# Shaping a minibinder against an AraC family regulator from Simkania

Target, an AraC family transcriptional regulator from Simkania (possibly one domain of it): MNYSIASNVVVKKAFTLIGPQVRTQNIPGKADKDIPSLWGQVMGQNMLSQIEHPSSETIYALYSGYEGDYTLPYDCLIGKEVSHLDQIPEGMTAVIIPEQSYQVFKVQGPMPQAIFEMWQHIWENDTALKRTYTFDFEVYNSPTDVDIYISIS

Starting design, a 92-residue minibinder: DDDDEDEDEEDDEMIESLEKRAKELREQYDKAMEEYEEFEAKAKKAEEDGDDKEAAKLKKKVRDLMLELIFLLGMMVFILAFIHMYKKRKQQ

In silico complex, binder last:
């Protein structure tokens, strides 16, 4: 199957995410424990219910704070969008994402394999995509409606 | 010289551990998906019957299950990515 046309470029206005965050790196024994643990913590402690007035119930996984490309340390936040900053719940942080351009990839196929395969595509095309390594995120509208936003120049 | 052999054995153990965890998460996901489908059907039935209180209660349960499914997906994606990475290292 040829997937060369499954994405488009979008200019997305500034927005704010709130959620717990971890700093990690894509090396053995680090991100493979840190990221699943963060997802598990959010689920097991029902953390996102503490966000009182989210703009939507959409779940975001945000990758930011890059020290370079995807091989160097970065931050991961799992959270929801808010329209303004009131009180940030304990154990959470807020990230203001500025207006910028993204390559948006719509994930199609059986989950979770389709999400992982889309990331493989993105990594294999890292240079060709002209990634800026500012803010990248996954948008979970449902278990079967997932998009990946990759910041580009 | 013994560093290369130790790393290969550590990678095998890590792959097995990650594959076991992925299987456990998949089982949780499949169970939650079954419940999600059941409660989604019940919520639609209640809405069609005009039972707004029951529909609202069931929709809350459906939303909770949907969040559980999303969180399980998030955990599994990185486990799959690292299984692939370890296996690719062994092939080199």

The site on the target combines helical residues such as P36, W39, M43, P112 and F116, strand residues such as I59 and Y140, and loop residues such as P28 and P143. The binder meets it mainly through a hydrophobic stretch of its second helix, from M66 to Y86.

All structures and effects on binding here come from computation, not experiment. Each mutant is compared with the working design, the best so far, which begins as the starting design. Residues belong to the binder unless marked as the target's.

## The patch around target W39 and M43

Problem: What does F71Y/L72F do, adding bulk to neighbors in helix 2?

Solution: Predicted affinity is about the same, so neither substitution is kept. Y71 preserves the phenylalanine's contacts with target W39, V42 and M43 and also reaches target I59. F72 meets target M43, whereas leucine has no steady partner. Covering more of this greasy patch brings no evident gain.

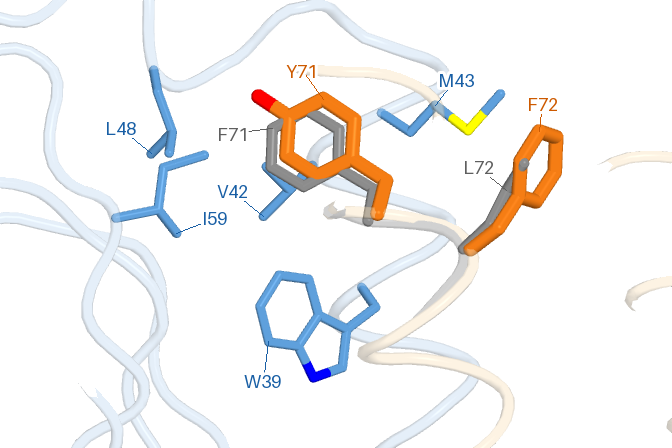
F71Y/L72F beside target W39, V42, M43 and I59, with old side chains gray, new ones orange and target residues blue. These views use one predicted model apiece and draw its polar contacts as dashes; the discussion ignores those that don't recur across predictions.

Problem: How does F71I/M76Q fare, with a ring removed and a polar group added?

Solution: The predicted effect is neutral, and the working design stands. I71 touches the same target residues as F71, and Q76 replaces methionine against target P112. Position 71 apparently does not need an aromatic ring.

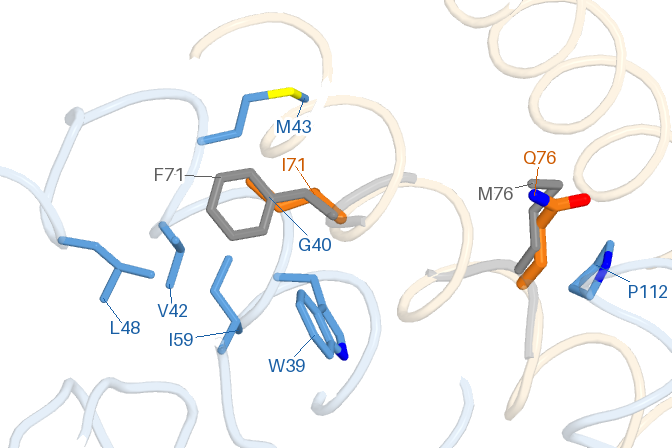
F71I/M76Q with target W39, V42, M43 and P112.

## The flanks at target P143 and P28

Problem: What follows from R21L/L69F, one substitution in each helix?

Solution: The mutant is predicted to bind about as tightly and is not kept. L21 loses arginine's faint contact with target P36, while F69 rests on target P143 as leucine does. That proline seems content with either nonpolar partner.

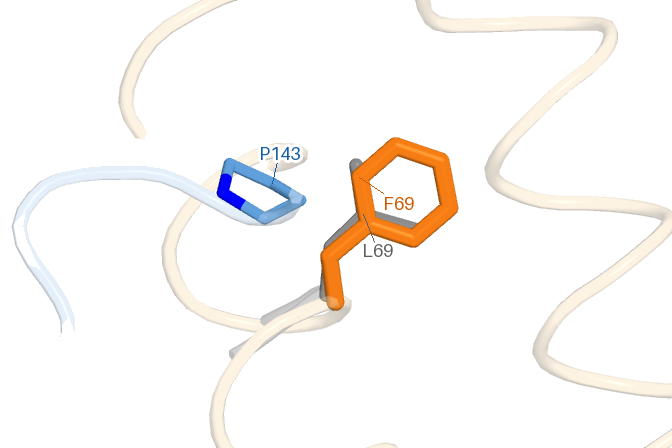
L69F next to target P143.

Problem: How does M85K/Y86H, near the end of helix 2, affect binding?

Solution: Predicted affinity hardly moves, and the working design stays. M85 grazes target P28 and Y86 lies against it, but neither polar replacement holds a steady contact. This end of the helix probably contributes little.

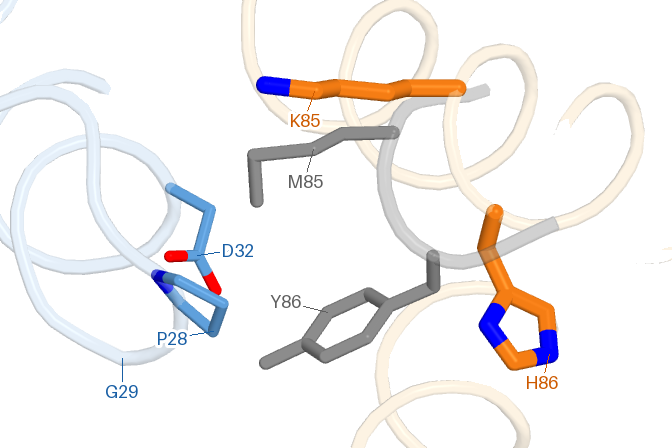
M85K/Y86H near target P28, G29 and D32.

Problem: What happens with M66N/F82I, at opposite ends of the binding stretch?

Solution: The predicted effect is negative, so the mutant is dropped. F82 spreads across target N26, I27, P28, A31 and D32, but the smaller isoleucine reaches only target D32. N66 keeps methionine's contact with target P143 and loses target S142. Either loss of packing could be responsible.

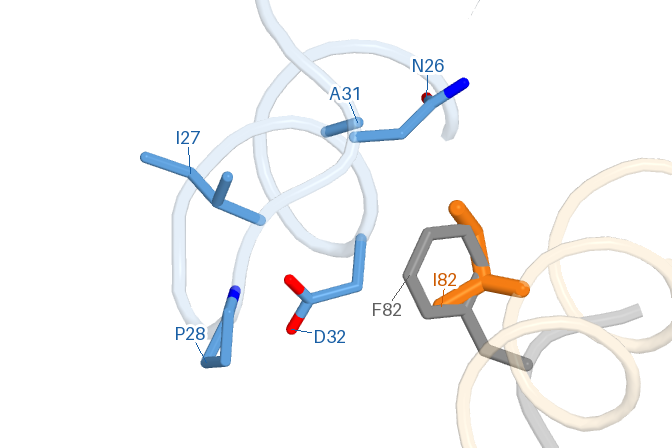
F82I with target N26, I27, P28, A31 and D32.

Problem: What comes of R26M in helix 1 together with M75Q in helix 2?

Solution: Predicted binding is essentially unchanged, and neither is adopted. M26 settles against target P112, which arginine only brushes. Q75 retains target P36 and W39 but gives up target G40 and M43, suggesting that methionine's full reach is dispensable.

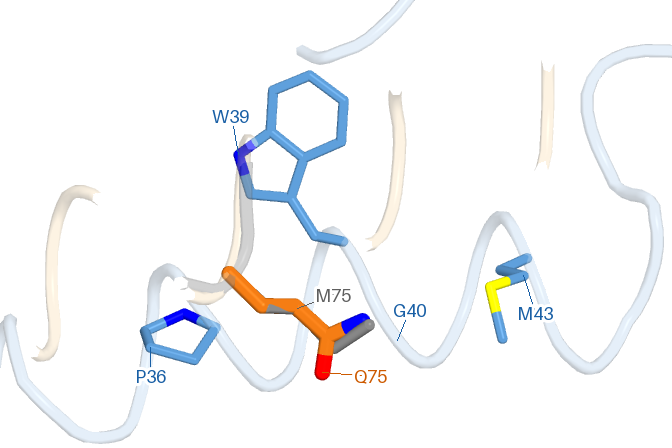
M75Q among target P36, W39, G40 and M43.

Problem: How does F82K/Y86R fare, exchanging aromatic rings for positive charges?

Solution: The predicted effect is neutral, leaving the working design in place. K82 trades the ring's broad contact for a salt bridge with target D32, and R86 leaves target P28. The binder also shifts, bringing M33 and Y36 onto target P143. The charge pair or the new pose may offset the lost packing.

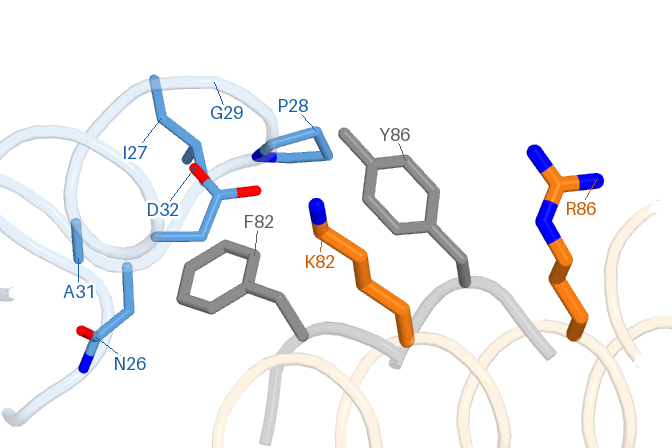
F82K/Y86R with target N26, I27, P28, A31 and D32.

## The surface around target I59, Y140 and P143

Problem: What does L67E/I70V do, adding a charge and shortening a side chain in helix 2?

Solution: Predicted affinity stays level, and the pair is not kept. E67 still touches target I59 and forms a salt bridge with target K80, but it sits near the like charge of target E57, so the effects may cancel. V70 loses target S142 while keeping target W39, I59, Y140 and P143.

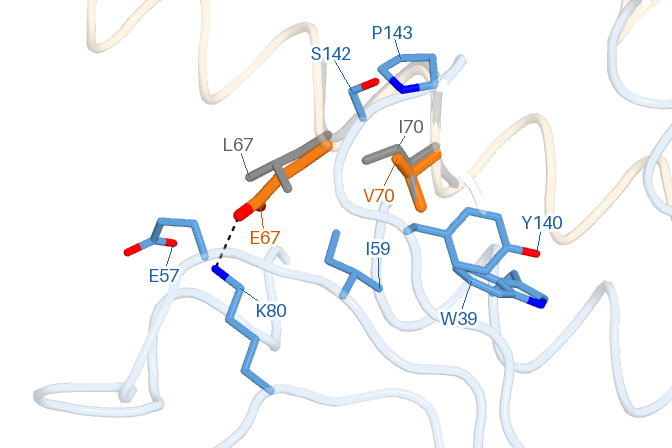
L67E/I70V with target W39, E57, I59, K80, Y140, S142 and P143.

Problem: What is the effect of L73N/R89P, in the middle and at the tip of helix 2?

Solution: No clear change in binding is predicted, so the working design remains. L73 nestles among target M111, P112, Y140 and P143. Asparagine stays against target P112 and hydrogen-bonds to the backbone of target P143, perhaps compensating for lost hydrophobic contact. P89 gives up only a glancing touch on target P28.

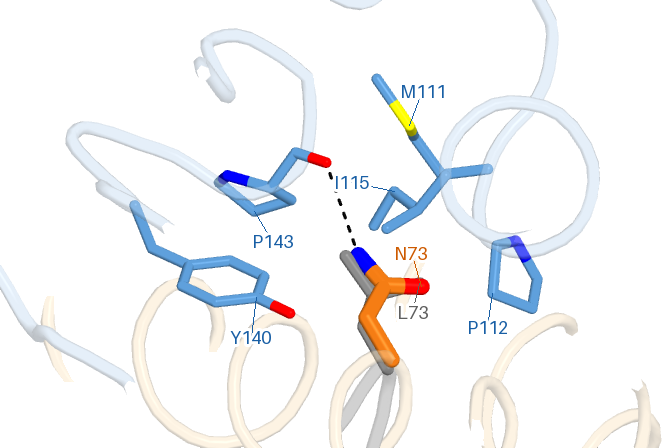
L73N with target M111, P112, Y140 and P143.

Problem: How does R21M/Y29F fare, making helix 1 less polar?

Solution: The mutant is predicted to bind much as before and is set aside. M21 no longer brushes target P36, and F29 skims target M111 but not target P143. Both positions are peripheral, which may explain the indifference.

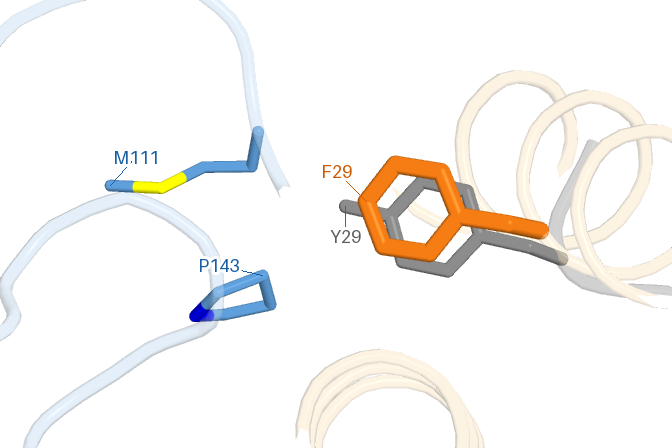
Y29F near target M111 and P143.

## The span from target P28 to W123

Problem: What results from M75D/F82S, which puts short polar side chains in helix 2?

Solution: Predicted affinity decreases, and the mutant is discarded. D75 holds only target P36, losing target W39, G40 and M43. S82 hydrogen-bonds to target D32 but abandons the ring's other partners. One plausible reading is that this bond cannot repay the lost packing, though the substitutions are not separated here.

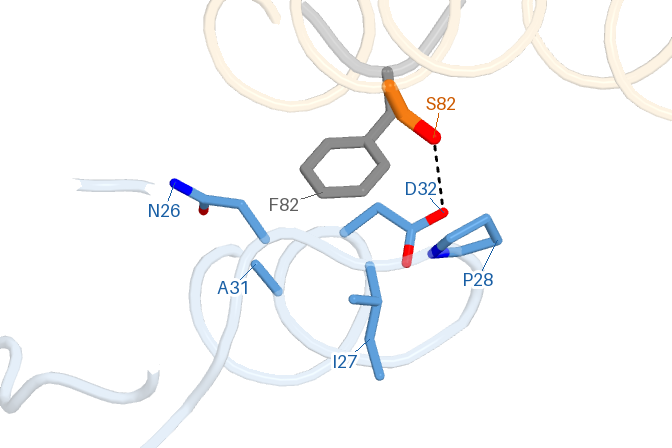
F82S with target N26, I27, P28, A31 and D32.

Problem: What does F71S/A81T do, placing hydroxyl groups along helix 2?

Solution: The predicted effect is positive, and this becomes the working design. S71 retains only target M43, which E68 now also touches. T81 keeps alanine's contact with target F116 and extends to target W123. The gain could come from that added reach or from less bulk at 71, where tyrosine and isoleucine bring no benefit. Neither substitution is tested alone.

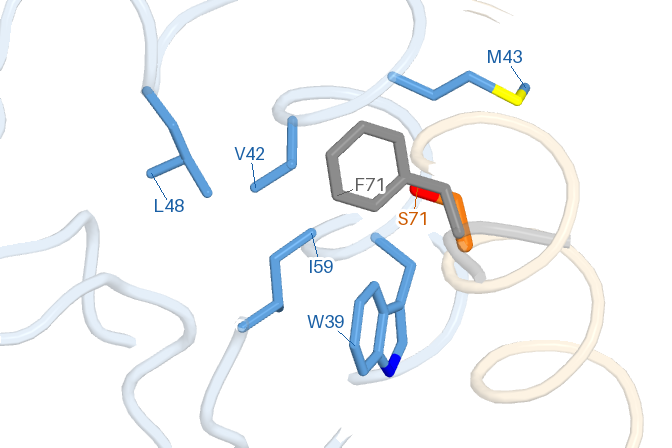
F71S beside target W39, V42 and M43.

Problem: How does V77I/Y86E, also in helix 2, compare with this working design?

Solution: Predicted affinity is similar, so it is not carried forward. I77 meets target I115 just as valine does, its extra carbon finding no new partner. E86 leaves target P28, another sign that this contact is optional.

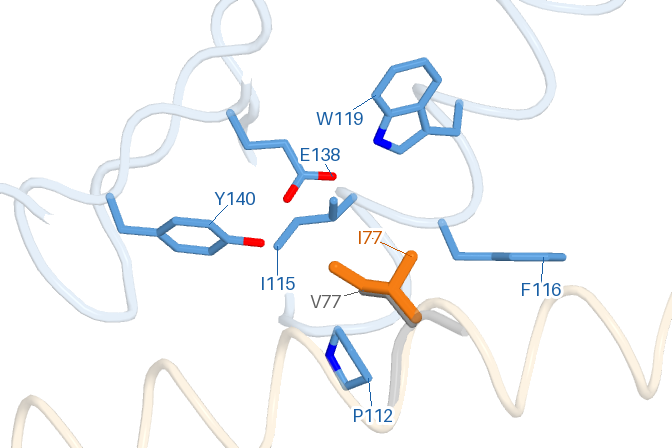
V77I with target P112, I115 and F116.

Problem: What follows from M14Y in helix 1 combined with M75I?

Solution: The mutant is predicted to bind about equally well and is not kept. Where M14 only grazes target D32, tyrosine hydrogen-bonds to it and lies against target P28. I75 matches methionine's contacts with target P36 and W39. The contacts do not explain why the added bond yields nothing.

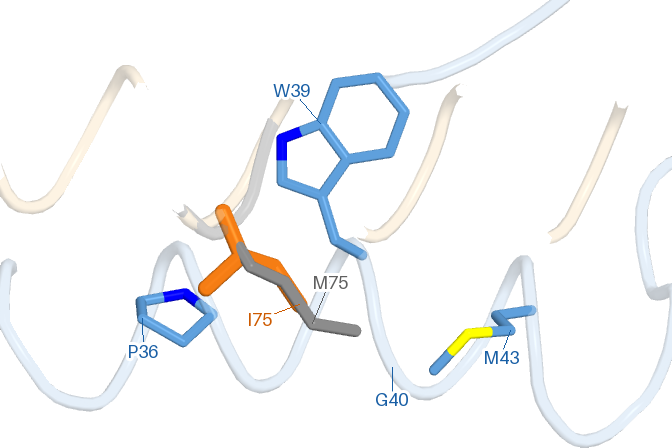
M75I with target P36 and W39.

Problem: What happens with Y29F/F78L, which trims a side chain in each helix?

Solution: The predicted effect is neutral, and the working design holds. F29 loses tyrosine's faint contacts with target M111 and P143. L78 no longer reaches target Y63 but still covers target A31, I35 and P36, so an aliphatic side chain seems sufficient there.

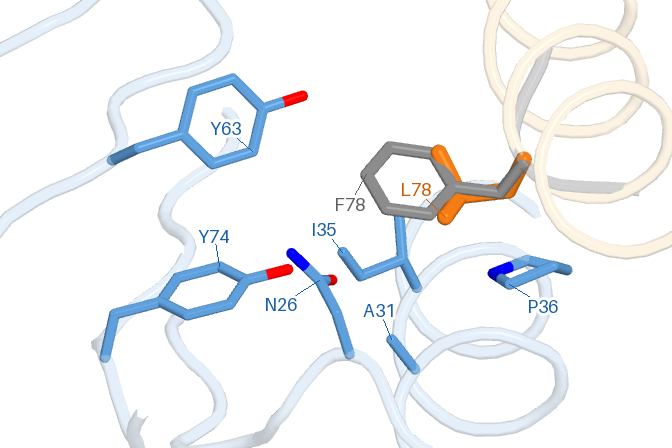
F78L with target A31, I35, P36 and Y63.

## The center, by target W39 and Y140

Problem: How does I70A/G74S fare, altering positions one turn apart in helix 2?

Solution: Predicted affinity increases, and both substitutions join F71S/A81T in the working design. A70 keeps target W39 and Y140 while releasing target I59, S142 and P143. G74 hardly reaches target W39, but serine presses against it and forms a hydrogen bond. M66 also gains target Y140, and M33 target P143. The new bond may help, and less bulk at 70 may let the helix seat better, but their shares are unknown.

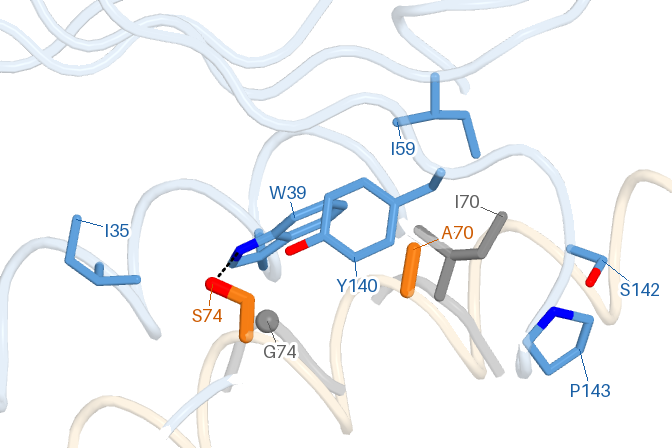
I70A/G74S with target W39, I59, Y140, S142 and P143.

Problem: What does E19Q/M75D do, removing an acid from helix 1 and adding one to helix 2?

Solution: Predicted binding is about the same, and neither is kept. Position 19 has no steady target contact either way. By now M75 rests only on target P36, as does aspartate. This points toward F82S as the cause of the earlier M75D/F82S decline, although M75 has more contacts to lose in that earlier design.

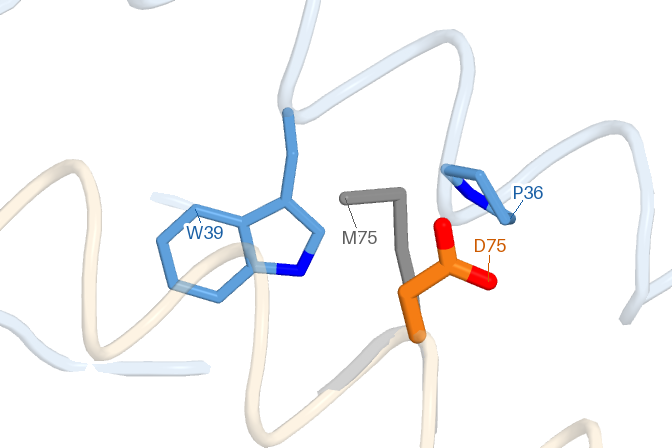
M75D near target P36 and W39.

Problem: What is the effect of Y36F in helix 1 with L73W in helix 2?

Solution: The mutant is predicted to bind far more weakly and is dropped. F36 touches target P143 just as tyrosine does. W73 keeps leucine's partners, target M111, P112, I115, Y140 and P143, and adds target S142 and V146. Since the smaller asparagine is tolerated earlier, crowding by tryptophan is a likely explanation, though the lost hydroxyl at 36 cannot be excluded.

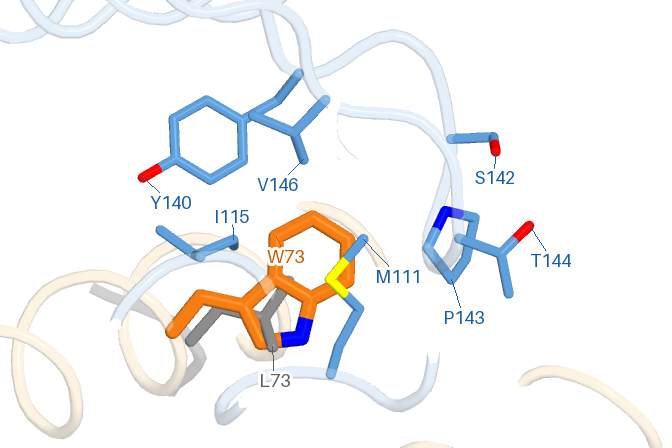
L73W with target M111, I115, Y140, S142, P143 and V146.

## What the target wants

The best design overall carries I70A/F71S/G74S/A81T. It is predicted to bind more tightly than the starting design, and its interface is modelled with confidence.

Final design: DDDDEDEDEEDDEMIESLEKRAKELREQYDKAMEEYEEFEAKAKKAEEDGDDKEAAKLKKKVRDLMLELASLLSMMVFILTFIHMYKKRKQQ

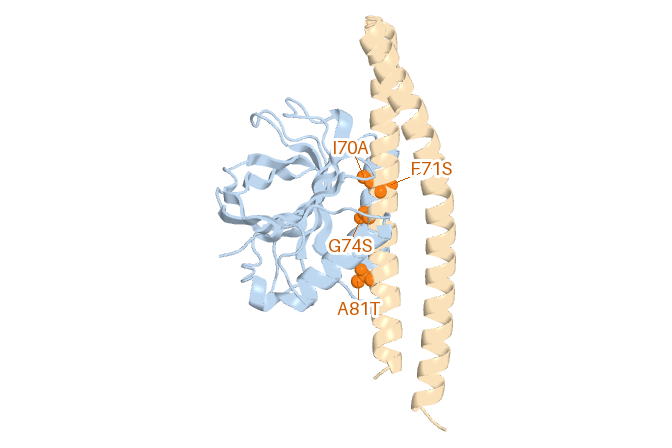
The whole final complex, with the target pale blue, the binder pale orange and side chains that differ from the start as orange spheres.

The predictions favor small side chains where helix 2 crosses target W39: alanine at 70, serine at 71 and a hydrogen-bonding serine at 74. They also favor threonine at 81, against target W123. These gains arrive in pairs, so no substitution earns the credit alone.

Larger, mostly nonpolar residues carry the surrounding interface. M66 and L69 cover target P143, L67 meets target W39, V42, M43 and I59, and L73 sits between target P112 and Y140. V77 and L80 lie against target F116, and F78 against target A31 and I35. At 82, the predictions favor keeping phenylalanine across the target's N26 to D32 stretch, although lysine paired with target D32 is tolerated in a shifted pose.

Positions 75, 76, 85 and 86 accept polar residues in at least one mutant, and the changes tried in helix 1 bring no predicted gain. The substitutions to avoid, judging from the pairs they appear in, are tryptophan at 73 above all, isoleucine or serine at 82, and possibly asparagine at 66. Across this site, the predictions seem to reward fit more than added bulk.